# Fitting a minibinder to a halobacterial potassium channel-like protein

A site that mixes exposed leucines with polar and charged residues poses a chemical problem: a binder has to cover the hydrocarbon without leaving the polar groups short of water or partners. The target here, a potassium channel-like protein from Halobacteria (possibly a single domain of it), presents such a surface, built mostly from helices. All structures and binding effects below are computed predictions, not measurements.

Target sequence: MNSETVVIGGDGAVGEVLAGQLVGTSAAVVFLDEDERAVEHAAEAGADARVGDPSEAATLDREDIEEMGTAIVASQKDSHNLLVAQLLQLRRTERVIALVNDPKNVEAFTAAGIEPVSASTVLAGALDRQRRGAEIVETERSLGQETEEDTAKRHLEHEESTDDPKHERVRSDGAGVTCSAQRT

Starting design, a 90-residue minibinder: QSLLTRLFEEVLKELSEELDDFSISEQAEIIREFRELAREHFEEELEELEEEDDEDEEELEELREEMVELLREKIQEYKEFREEMRERNR

The binder meets the target with its first two helices. Each candidate is made from the running best and compared with it, and edits always refer to binder residues.

## The N-terminus and helix 1

The first candidate is Q1->E, at a glutamine that only grazes target D61 and R91. Predicted affinity is essentially unchanged, and the starting design stays. The glutamate brushes the same residues plus target E66, probably too loosely for its charge to matter.

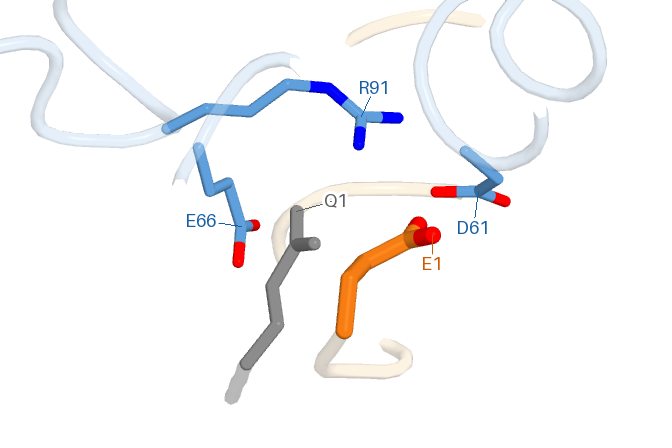
Q1->E near target D61, E66 and R91, with the old side chain gray, the new one orange and target residues blue. Only one of the repeated predictions is pictured each time, with dashes for its possible hydrogen bonds; the description keeps to bonds found in a majority of the models.

Next, E9->I replaces a glutamate that lies against target L87 and forms a salt bridge with R91. This is expected to be a weaker binder and is dropped. It cannot be placed reliably on the target, so contacts cannot tell us whether the lost charge or the branched replacement is responsible.

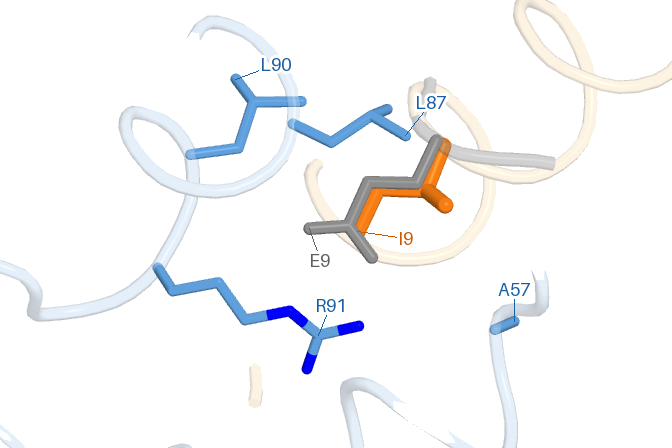
Binder position 9, the site of E9->I, with target A57, L87, L90 and R91.

## The two helices across target L82 and L90

In helix 2, A28->V enlarges an alanine resting on target L82. Predicted affinity increases sharply, making this the running best. The valine keeps L82 and also reaches target A108 and A112, so its extra methyl groups probably fill a hydrophobic gap. Binder I24 and Q27 now meet L82 as well, and binder K13 gains a hydrogen bond to target S55.

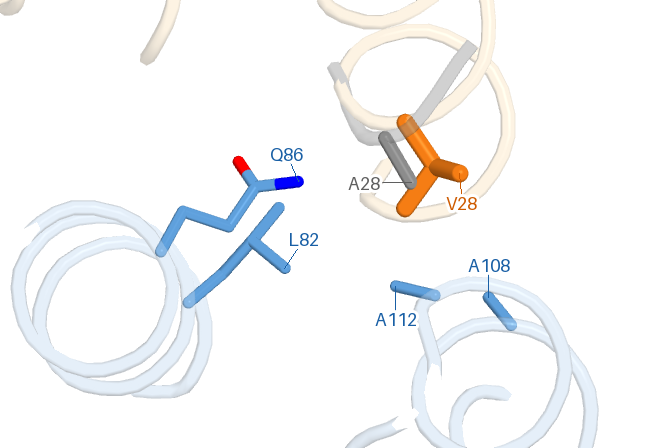
A28->V among target L82, Q86, A108 and A112.

F8->M/K13->E changes both a phenylalanine on target L90 and the lysine that bonds to target S55 and pairs with E56. The combination is computed to be unfavorable and is set aside. Methionine still covers L90, but E13 loses both polar interactions and sits near target D53, while binder Q27 leaves target L82. Charge repulsion is a plausible cause, though the two edits are not separated.

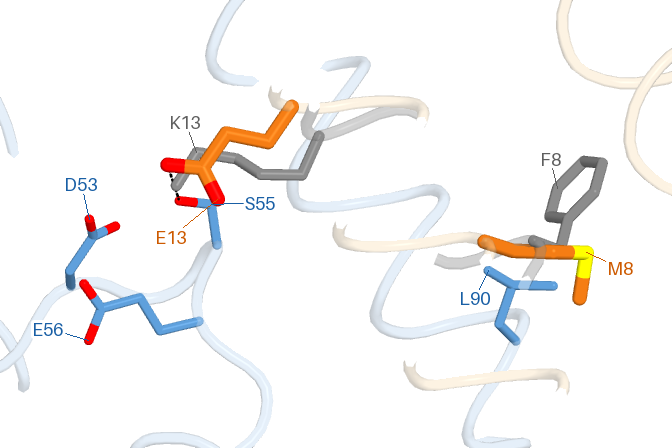
F8->M/K13->E with target D53, S55, E56 and L90.

S25->I puts a hydrophobic side chain where serine just reaches target A108. The edit is expected to hurt, so serine stays. Isoleucine does settle against A108, which leaves the loss unexplained by the contacts.

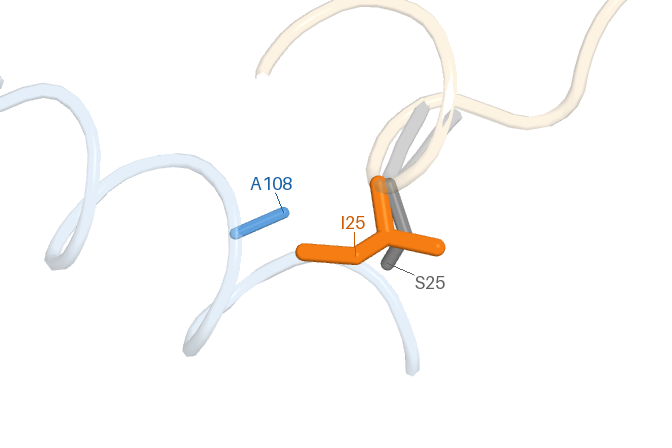
S25->I beside target A108.

With F8->Q, the aromatic ring on target L90 gives way to a flexible amide. Predicted affinity increases, and the edit is carried forward. Glutamine still lies on L90. Binder R6 gains a salt bridge to target D61, despite approaching the like-charged R91, and binder E9 reaches target A57, while binder K13 loses its bridge to target E56. Removing the ring may let helix 1 seat more comfortably.

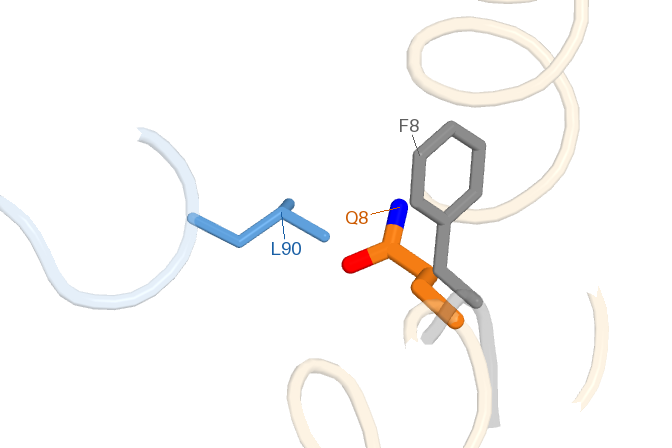
F8->Q beside target L90.

## The pocket around target S79 and F109

Binder I24 nestles among target D78, S79, L82, N105 and F109, and I24->L moves its branch point while keeping its size. The result is expected to be a much weaker binder and is discarded. Leucine touches the same residues. Farther off, binder K13 regains its bridge, but the recently gained R6 and E9 contacts disappear. The pocket probably reads shape closely, with small differences passed along the interface.

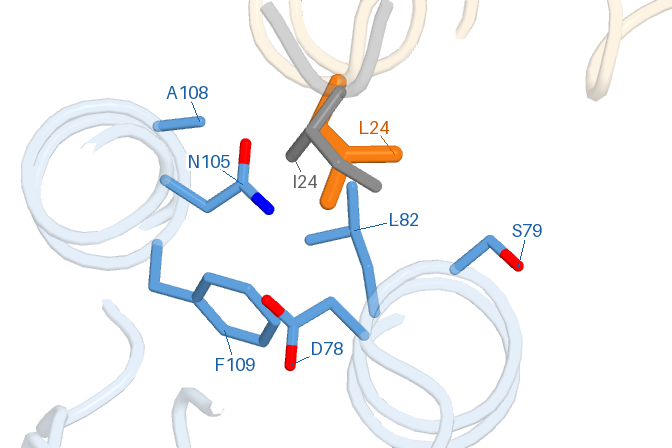
I24->L among target D78, S79, L82, N105 and F109.

I24->M offers that same pocket an unbranched, flexible chain. Predicted affinity decreases steeply, and isoleucine is retained. Methionine misses target F109, and binder D20 loses its hydrogen bond to target S79. Together, the two replacements suggest that isoleucine's branch next to the backbone provides a fit that hydrophobicity alone cannot.

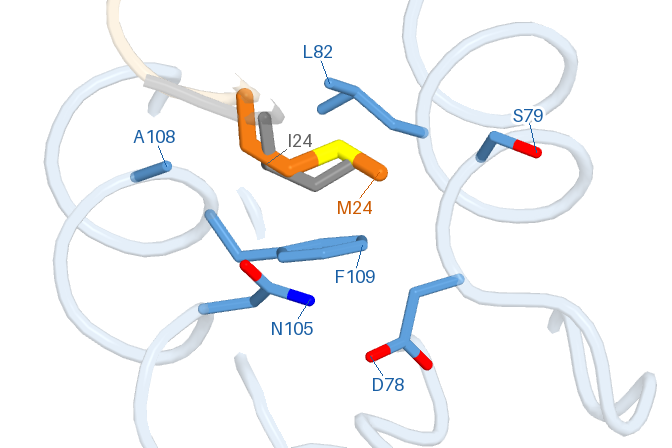
I24->M with target D78, S79, L82, N105 and F109.

On helix 1, S16->Y introduces a large ring at a serine that skims target L83. The computed effect is neutral, so the running best stands. Tyrosine lies against target S79, H80 and L83, hydrogen bonding to S79 and the H80 backbone. The cost of ordering the ring and stripping water from these groups may cancel the gain.

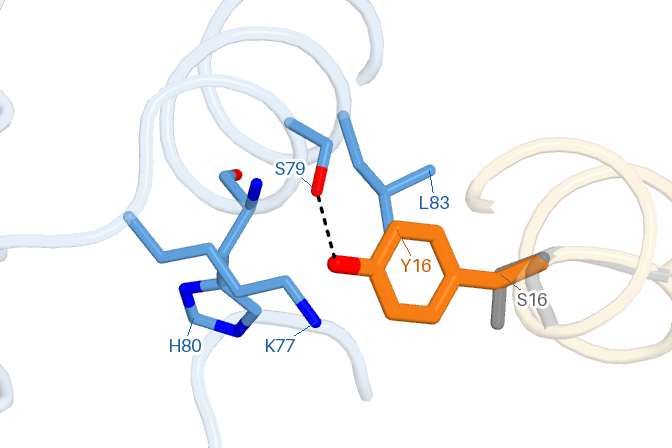
S16->Y with target K77, S79, H80 and L83.

## The ridge from target Q86 to R91

Q8->L makes the glutamine on target L90 nonpolar. Predicted affinity holds about level, and Q8 remains. Leucine also rests on L90, which suggests that the earlier gain here owed more to removing phenylalanine than to adding an amide.

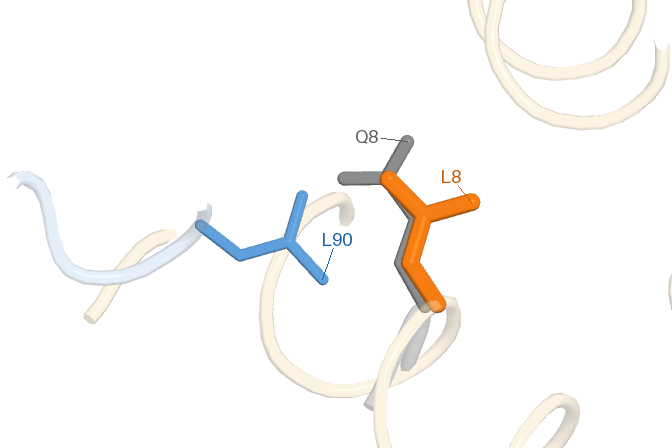
Q8->L beside target L90.

I31->V/D53->E trims an isoleucine lying on target Q86 and lengthens a binder loop residue with no lasting target contact. The pair is expected to help, and both edits are kept. Valine holds on to Q86, binder E53 still has no steady partner, and binder S16 closes onto target L83. A smaller residue at 31 may allow a closer approach, but neither edit is tested alone.

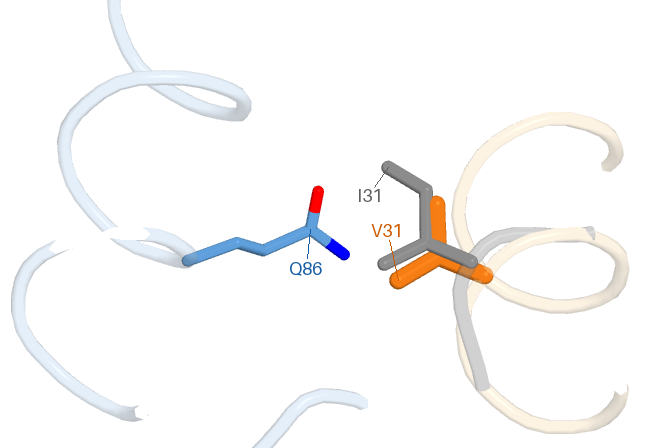
I31->V beside target Q86.

T5->K/L7->A/E9->A alters three helix 1 residues. At this stage T5 only grazes target L90, L7 makes no steady contact, and E9 lies against target L87, L90 and R91, pairing with the arginine. This candidate is expected to be a stronger binder and becomes the running best. K5 and A9 both sit on L90, binder Q1 hydrogen bonds to its backbone, and binder L12 gains target L83. Snugger packing may outweigh the lost salt bridge, though the credit belongs to the set.

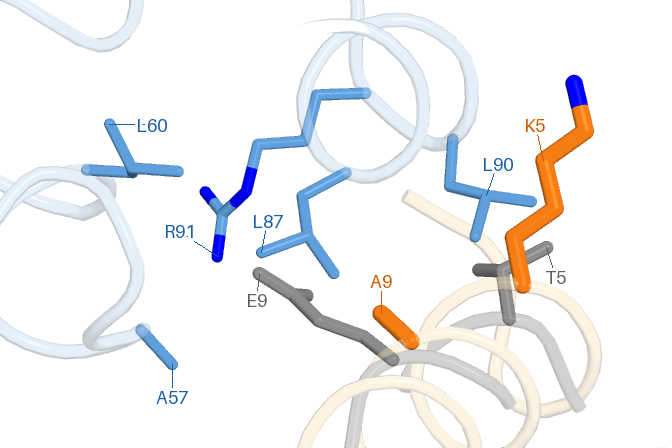
T5->K/E9->A with target A57, L60, L87, L90 and R91.

In helix 2, Q27->K/V31->A changes the residues resting on target L82 and Q86, respectively. The pair is computed to be strongly unfavorable and is not kept. Lysine retains L82, but alanine hardly reaches Q86, and the binder shifts, losing the contacts of its L12 with target L83 and its D20 with target S79. Alanine may be too small a support, or the new charge may be poorly accommodated.

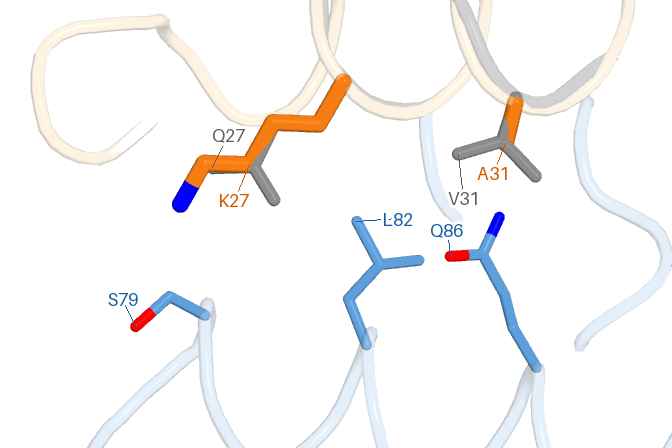
Q27->K/V31->A with target S79, L82 and Q86.

## The N-terminus together with the helical faces

Q1->E/A9->L/R35->E involves three partners of target L90: Q1 bonds to its backbone and leans on target R91, while A9 and R35 lie against it. Predicted affinity decreases greatly, leaving the running best in place. E1 trades the hydrogen bond for a salt bridge with R91, close to the acidic target D61 and E66. L9 adds target L87 and E35 keeps L90, but binder L12 loses target L83. Repulsion or extra bulk at position 9 could each contribute.

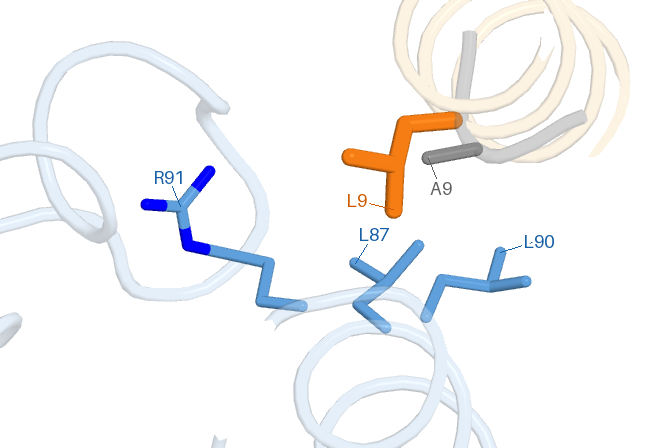
A9->L with target L87, L90 and R91.

Q1->P/A7->K/S25->A replaces that same glutamine, an alanine without steady target contact, and the serine that skims target A108. No appreciable change in affinity is predicted, and the edits are left behind. Proline keeps target R91 without the hydrogen bond, K7 finds no partner, and A25 still only brushes A108. Unless the edits offset one another, that hydrogen bond seems dispensable.

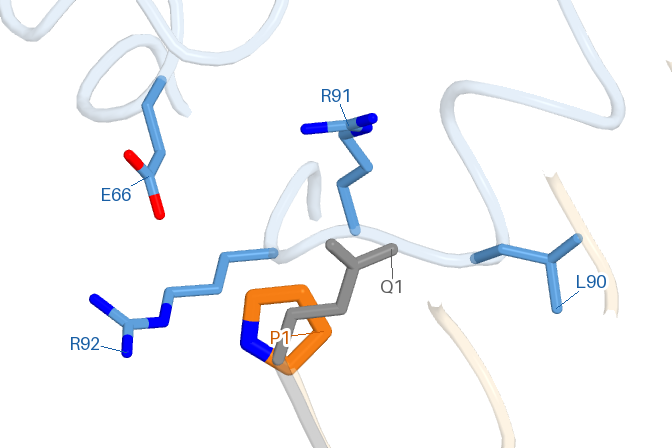
Q1->P near target E66, L90, R91 and R92.

Q1->R/I24->N makes the glutamine beside target L90 and R91 basic, and turns the isoleucine in the target's L82 and F109 pocket polar. It is expected to be a far weaker binder and is rejected. Its placement is too uncertain to read contacts from. Asparagine is a likely liability given the other results at position 24, but arginine near R91 may also hurt.

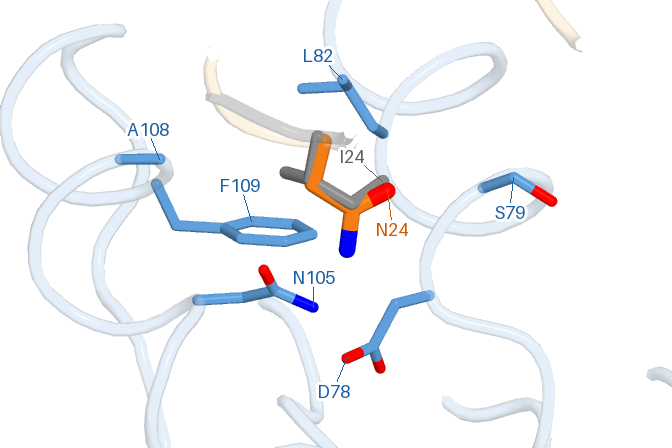
I24->N laid onto the earlier design's pose, with target D78, S79, L82, N105 and F109.

## The whole interface

The best design overall carries T5->K/L7->A/F8->Q/E9->A/A28->V/I31->V/D53->E. It is predicted to bind far more strongly than the start, and its interface is modelled with confidence.

Final sequence: QSLLKRAQAEVLKELSEELDDFSISEQVEIVREFRELAREHFEEELEELEEEEDEDEEELEELREEMVELLREKIQEYKEFREEMRERNR

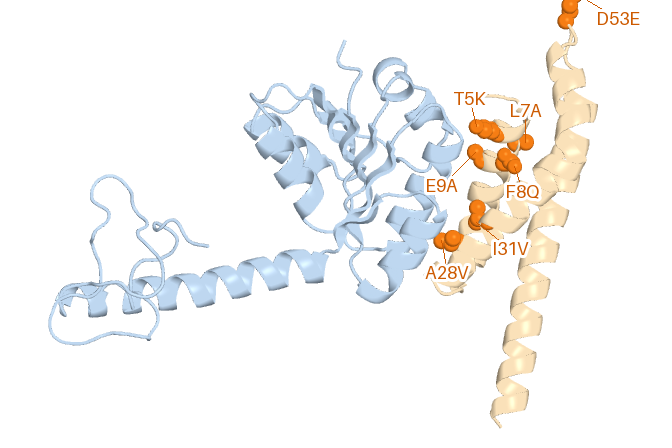
The final complex, with the target pale blue, the binder pale orange and the changed side chains as orange spheres.

On helix 2, the predictions favor compact, branched hydrophobic side chains: isoleucine at 24 against target L82 and F109, and valine at 28 spanning target L82, A108 and A112. These have the clearest support, from single edits. Valine at 31 on target Q86 and glutamine at 27 on target L82 are supported only by combined edits.

On helix 1, they favor surrounding target L90 with K5, a small A9 and glutamine or leucine at 8, joined by R35 from helix 2. Binder L12 and S16 cover target L83, while binder K13 reaches target S55 and E56, and binder D20 bonds to target S79.

The predictions argue against replacing I24, even conservatively, and against phenylalanine at 8 or isoleucine at 9 or 25. Less directly, they disfavor an acid at 13 and lysine at 27 paired with alanine at 31. This target appears to reward side chains of well-matched size and shape more than it rewards additional contacts.